The target is the bacterial small ribosomal subunit protein bS20.

Target sequence: MANTHSAEKQNRKSQKNRTRNAHVMSTLRSSVRKFREAAASGNKDRTKQELAFAVRQIAKAASKGVIHKGQAARRISRLTKAATGAPQVQAKT

Starting nanobody (VHH), numbered sequentially along the chain rather than by an antibody scheme: QLQLQESGPGLVKPSETLSLTCTVSGGSILSIDLVWGWIRQPPGKGLEWIGHIFASGSTFYNPSLENRVTISVDTSKNQFSLKLSSVTAADTAVYYCARWEFILSYLNHRGQGTLVTVSS

Structure prediction before any mutation:
């Protein structure tokens, strides 16, 4: 029979983790939006700056365990390719 | 539903300018998250990205073509266009206009394609 104190401790820890993860993801999403806005404005220097910041936020999210390392690598790759203007246009048979 | 339709001459003489228009219907060209672009497929070859444009007018071009390519957008007509100057027989291909999300970089809508032949 699980005691109420143990269940309450796990609930508080889970809520703290959800709040931290939500903040990390919010910051990450904001950085990607700013990168997109810079690219859309045509400002190449700002685009480079916003790319670098977004890459750092993705790497930080992985370091904190908010996203898996493999997902972080895929996200960084997509942003980096988007910044060069060479999207992955794949033919399907 | 969203439709993309290519229009323009199917035959272009060498050294002239290839000019195509994509008309977008069933949706707006103004989305900030999307880019509108051109891809082509030469006979017997894979797809090649030509370039794309944001509704703002900001462009990205394939470096191998960028000195010959202009992509423009006319938001009032819900259209975007391709001009490829100084064409040769190597520019003979099926040309597609397309839409994709800028970050995800995968096609989610594409026109039916139009064959453009460069020939005397």
């Amino acid at each position: 029979m699980a005691n109420t104190h143990s269940a309450e401790k796990q609930n508080r820890k889970s809520q703290k983790n959800r709040t931290r993860n939500a903040h990390v993801m919010s910051t990450l999403r904001s950085s990607v939006r700013k990168f997109r806005e810079a690219a859309a404005s045509g400002n190449k220097d700002r685009t480079k700056q916003e790319l670098a910041f977004a890459v750092r936020q993705i790497a930080k999210a992985a370091s904190k365990g908010v996203i898996h390392k493999g997902q972080a690598a895929r996200r960084i790759s997509r942003l980096t390719k988007a910044a060069t203007g060479a999207p992955q246009v794949q033919a399907k048979t | 539903q969203l439709q993309l339709q290519e229009s323009g001459p199917g035959l272009v003489k060498p050294s002239e300018t290839l000019s195509l228009t994509c008309t977008v219907s069933g949706g707006s060209i103004l989305s900030i998250d999307l880019v509108w672009g051109w891809i082509r497929q030469p006979p017997g070859k894979g797809l090649e990205w030509i370039g794309h444009i944001f509704a703002s007018g900001s462009t990205f071009y394939n470096p191998s073509l960028e000195n010959r390519v202009t992509i423009s957008v006319d938001t009032s007509k819900n259209q975007f266009s391709l001009k490829l100057s100084s064409v040769t027989a190597a520019d003979t291909a099926v040309y597609y206009c397309a839409r994709w999300e800028f970050i995800l970089s995968y096609l989610n809508h594409r026109g039916q394609g139009t064959l453009v032949t460069v020939s005397s």

All structures and binding outcomes here are computed predictions, and none has been measured.

The first candidate changes L to S at position 30, in the binder's CDR1, and ranks better than the start. Neither side chain keeps a steady contact with the target, so the benefit is probably indirect. Elsewhere, binder I32 gains contact with target A40 and binder F60 with target A83, while binder D33 stops packing against target R36 but keeps their salt bridge. This candidate becomes the parent, the design on which further substitutions are made.

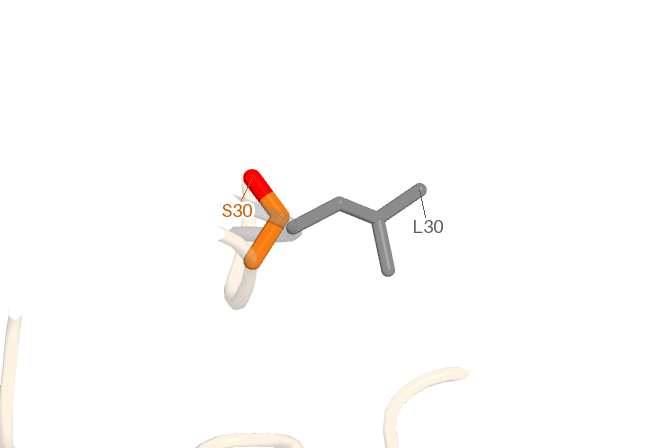
L to S at position 30, with the old side chain gray and the new one orange; target residues, otherwise blue, are too distant to appear. These views use one predicted model apiece and draw its polar contacts as dashes; the text follows the consensus of the predictions, so the two can differ.

Changing I to P at position 103, in CDR3, gives a candidate predicted to bind far more weakly than the parent. I103 rests against F35 and L79, hydrophobic residues on the target's helices, whereas the proline variant has no reliable bound arrangement. Proline offers less reach and constrains the backbone, and either effect could disrupt this packing.

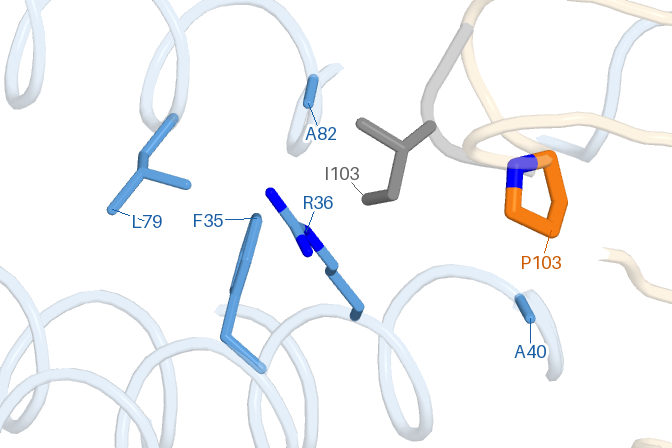
I to P at position 103, with target F35, R36, A40, L79 and A82.

With I to F at position 103, the candidate ranks far worse. It cannot be placed on the target with confidence, although phenylalanine is also hydrophobic. The patch formed by target F35 and L79 seems to select for shape as well, suiting a branched aliphatic side chain better than a broad ring.

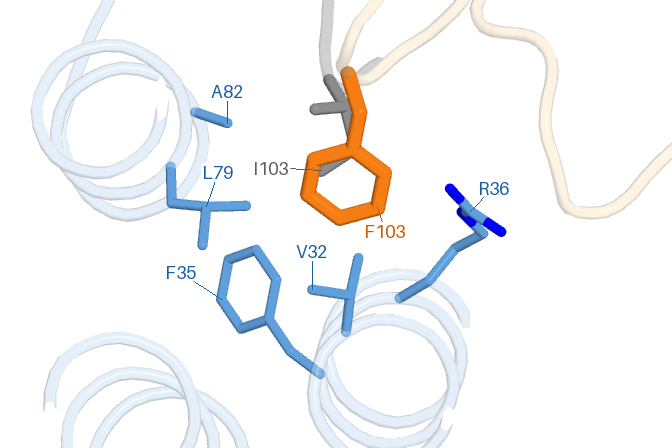
I to F at position 103, with target V32, F35, R36, L79 and A82.

The substitution Y to K at position 106, in CDR3, leaves the ranking about the same. Y106 lies against target K92, while the lysine finds no lasting partner. That contact appears to contribute little, and the parent keeps Y106.

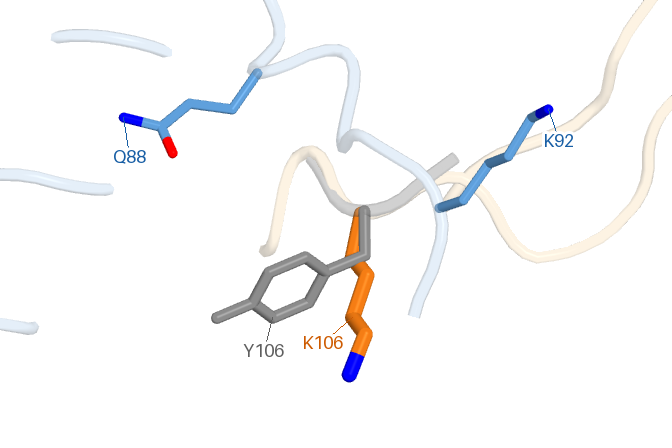
Y to K at position 106, beside target Q88 and K92.

In CDR2, S to Q at position 58 makes predicted binding far weaker. The parent's serine hydrogen-bonds to the backbone of target A39 and sits against A40, but with glutamine the complex becomes uncertain. Glutamine can also form hydrogen bonds, so the likely problem is its length at a spot so close to the target's main chain.

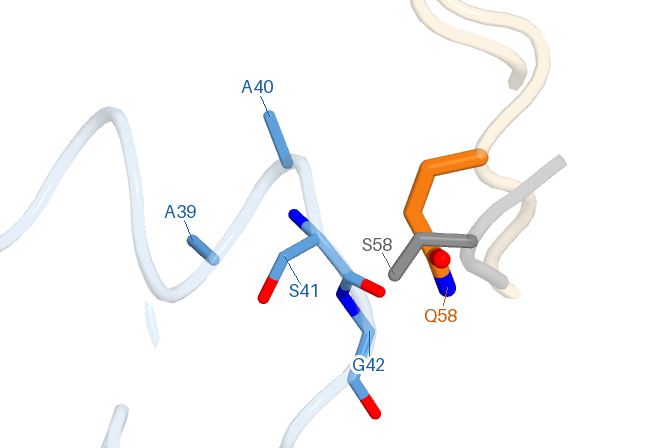
S to Q at position 58, with target A39, A40, S41 and G42.

A candidate with S to D at position 105, in CDR3, ranks far worse. S105 touches target P87 and makes a backbone-to-backbone hydrogen bond with target Q88. No convincing binding mode emerges with aspartate. Its backbone could in principle make the same bond, which suggests that the added charge or bulk is poorly tolerated beside this target loop.

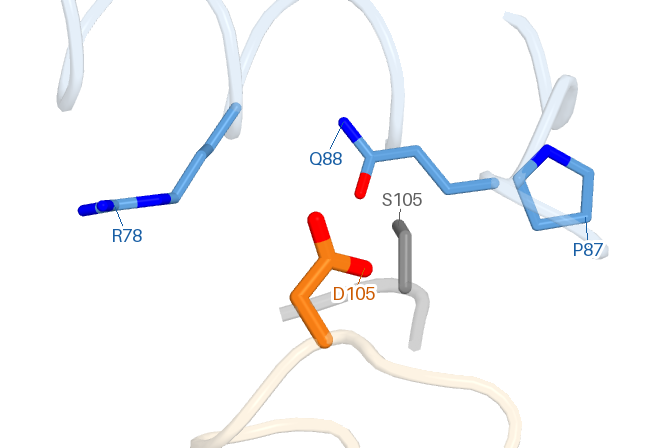
S to D at position 105, laid onto the parent's pose, with target R78, P87 and Q88.

Changing Y to F at position 106 has no appreciable effect on predicted binding. Without its hydroxyl, the ring lies against target Q88 instead of K92, and binder F60 loses its contact with target A83. As lysine also ranks level here, the interface seems to depend little on this side chain. The substitution is not carried forward.

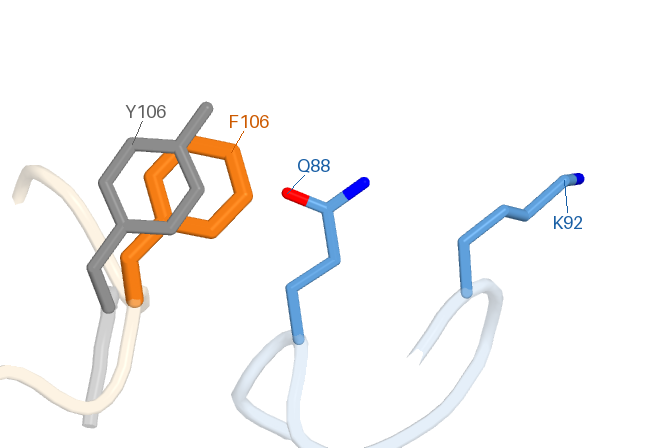
Y to F at position 106, beside target Q88 and K92.

The candidate carrying F to V at position 54, in CDR2, is predicted to bind far more weakly. F54 covers target A39 and A40 near the end of a helix, and the valine variant finds no dependable placement. Alanines present a low, nonpolar surface that a ring can lie across, and valine is probably too short to do the same.

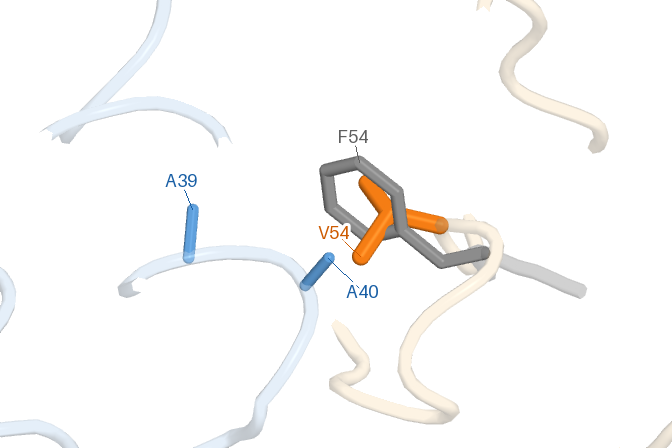
F to V at position 54, laid onto the parent's pose, with target A39 and A40.

Substituting F to K at position 54 ranks far worse too. The ring's packing on target A39 and A40 gives way to an unresolved interface. Lysine has the length that valine lacks but is flexible and charged, so the two results together point to a need for a broad nonpolar face.

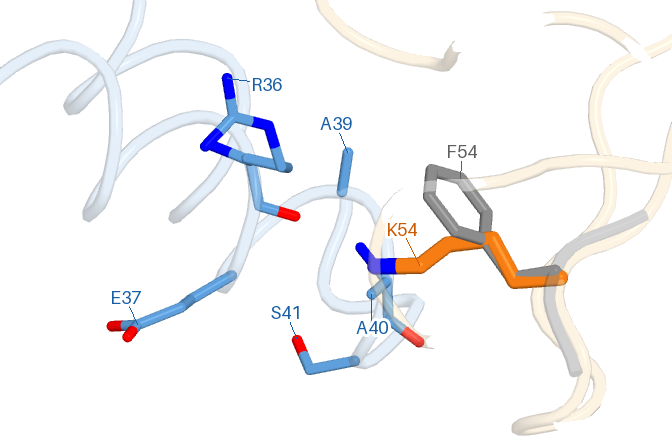
F to K at position 54, laid onto the parent's pose, with target R36, E37, A39, A40 and S41.

With L to Y at position 107, in CDR3, the candidate ranks worse. The leucine only grazes target Q88, V89, Q90 and K92, whereas the tyrosine settles against V89, Q90 and A91, and binder I103 gains contact with target V32. These added contacts do not explain the drop, but they show that more packing need not mean a better ranking.

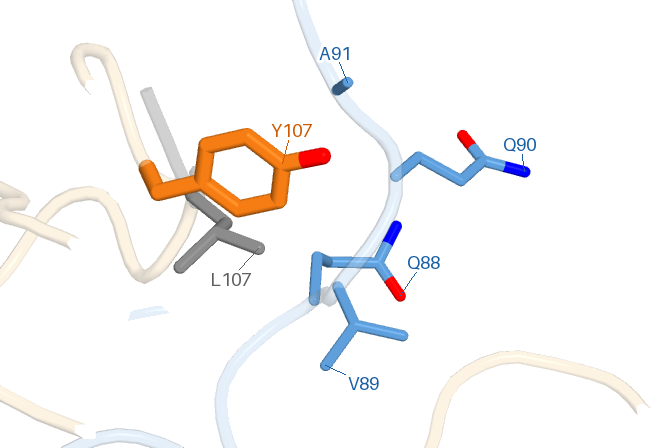
L to Y at position 107, with target Q88, V89, Q90 and A91.

Changing F to K at position 60, in CDR2, greatly weakens predicted binding. F60 spans target A39, A83 and G85, linking two separate stretches of the chain, and the lysine variant yields no trustworthy complex. These small residues offer no countercharge, so they probably suit a nonpolar ring much better than a charged amine.

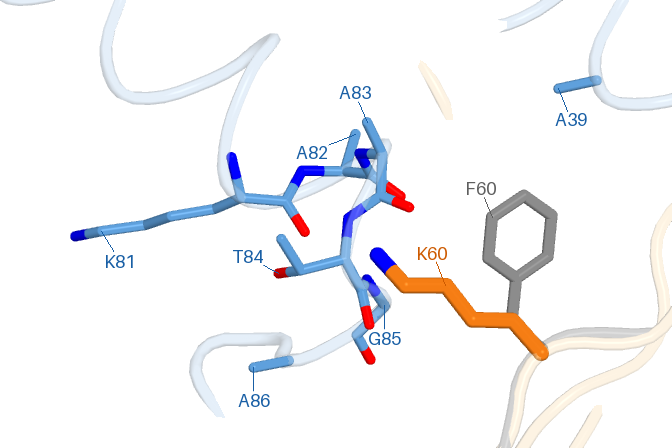
F to K at position 60, laid onto the parent's pose, with target A39 and K81 through A86.

In CDR3, F to V at position 102 ranks far worse than the parent. F102 nestles among target F35, R36, A39 and A82, but with valine the binder's position is left in doubt. The smaller side chain presumably cannot fill the space between the target's helices.

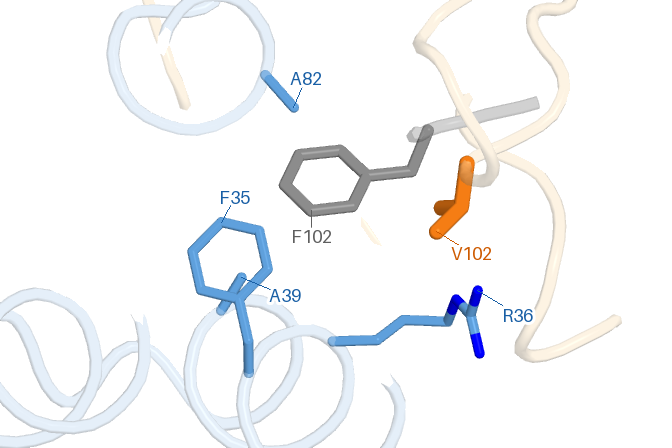
F to V at position 102, laid onto the parent's pose, with target F35, R36, A39 and A82.

A candidate with I to D at position 103 is predicted to bind far more weakly. It has no well-defined bound structure, plausibly because burying a carboxylate against target F35 and L79 is costly. Taken with proline and phenylalanine, this suggests that both the shape and the hydrophobicity of isoleucine matter.

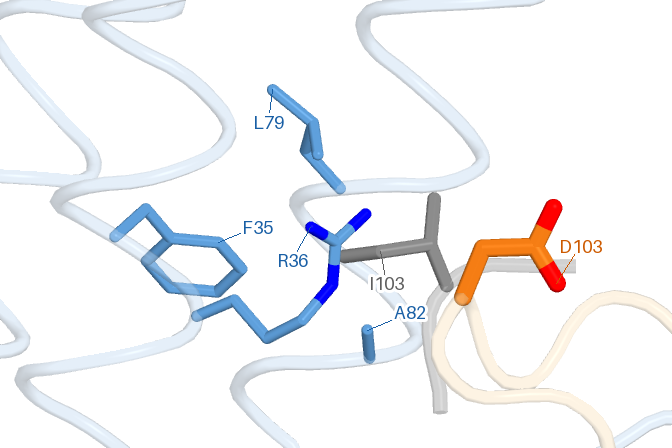
I to D at position 103, laid onto the parent's pose, with target F35, R36, L79 and A82.

The substitution I to W at position 32, in CDR1, ranks worse. I32 contacts target R36 and A40, while the tryptophan lies against R33 and R36 and leaves A40. Binder D33 loses its salt bridge to target R36, and binder W49 gains contact with target V89. The large ring may disturb the charge pair at a cost that the new packing does not repay.

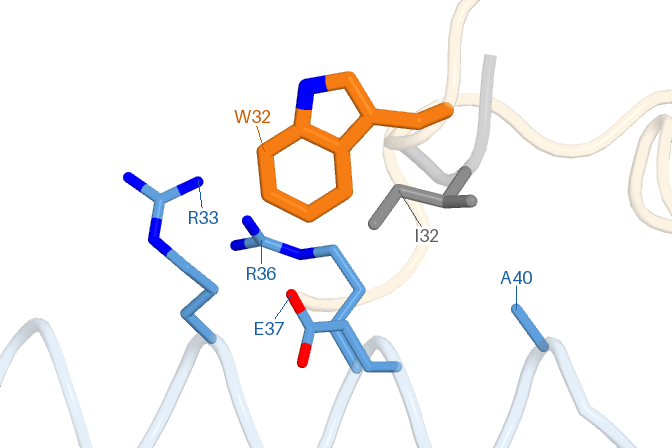
I to W at position 32, with target R33, R36, E37 and A40.

With F to V at position 60, predicted binding is far weaker. The parent's ring reaches target A39, A83 and G85, whereas the valine variant cannot be positioned reliably. Valine is nonpolar yet fares as poorly as lysine, so the size and shape of the ring probably count as well.

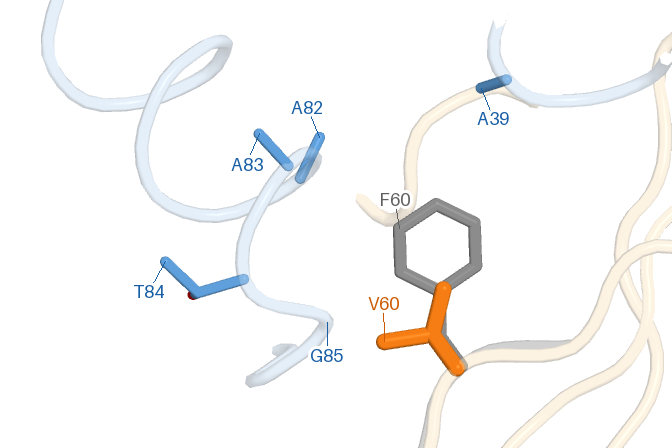
F to V at position 60, laid onto the parent's pose, with target A39, A82, A83, T84 and G85.

Changing L to G at position 104, in CDR3, gives a candidate predicted to bind more tightly. Both residues only brush target R78, so the contacts do not account for the gain. Glycine may let the loop turn more easily next to binder F102 and I103. This candidate, carrying S30 and G104, becomes the parent.

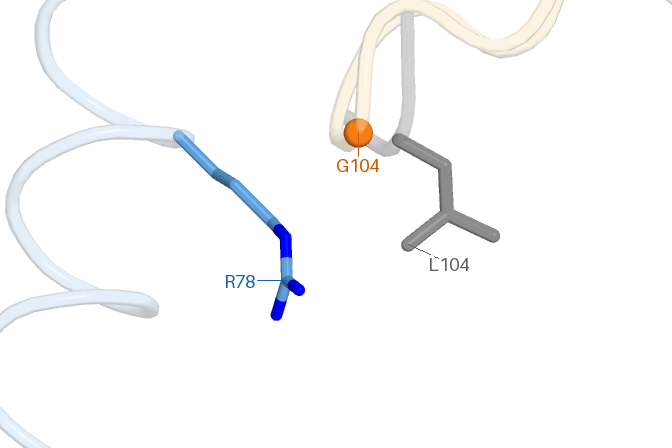
L to G at position 104, beside target R78.

On this parent, F to Y at position 60 ranks worse. F60 now packs against target A39 and A83, and the tyrosine trades that packing for a hydrogen bond to the A39 backbone. Binder S58 shifts its own hydrogen bond from the backbone of target A39 to that of A40 and stops packing against A40. Target R78 gains a contact with binder I103 and a backbone-to-backbone hydrogen bond with binder G104. The hydroxyl may compete with S58 for A39, and the new interactions apparently do not make up for the lost packing.

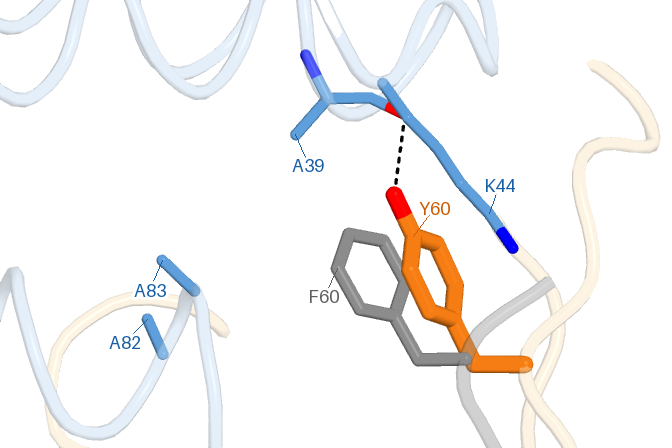
F to Y at position 60, with target A39, K44, A82 and A83.

The best design overall combines L to S at position 30 with L to G at position 104. It ranks far better than the start, and its interface is predicted with moderate confidence.

Final sequence: QLQLQESGPGLVKPSETLSLTCTVSGGSISSIDLVWGWIRQPPGKGLEWIGHIFASGSTFYNPSLENRVTISVDTSKNQFSLKLSSVTAADTAVYYCARWEFIGSYLNHRGQGTLVTVSS

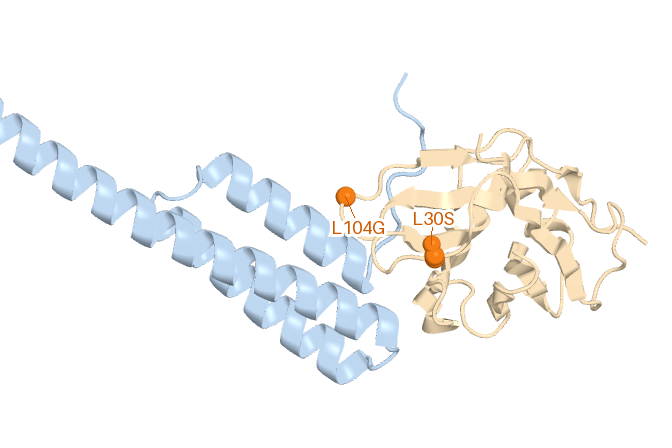
The whole final complex, with the target pale blue, the binder pale orange and the side chains that differ from the start as orange spheres.

The predictions favor a binder that fits nonpolar side chains closely to the target's helices. That means phenylalanine at 54 over target A39 and A40, at 60 across A39 and A83, and at 102 among F35, R36, A39 and A82, with isoleucine at 103 against F35 and L79. They also favor small, neutral serines at binder position 58, which hydrogen-bonds to the backbone of target A39 and G42 in the final design, and at 105, beside target P87. Isoleucine is preferred to tryptophan at 32, where it leaves the salt bridge between binder D33 and target R36 intact. Binder I39, W49 and W100 contact the target loop from G85 to V89, and binder S56 bonds to the backbone of target A40, though no candidate tests these positions.

Both predicted gains come from replacing a leucine that makes little or no contact with a smaller residue, serine at 30 and glycine at 104, while position 106 accepts tyrosine, phenylalanine or lysine about equally. The predictions disfavor shrinking the phenylalanines, placing lysine at 54 or 60 or aspartate at 103 or 105, reshaping 103, lengthening 58, and using tyrosine at 60 or 107, even though it makes new contacts there.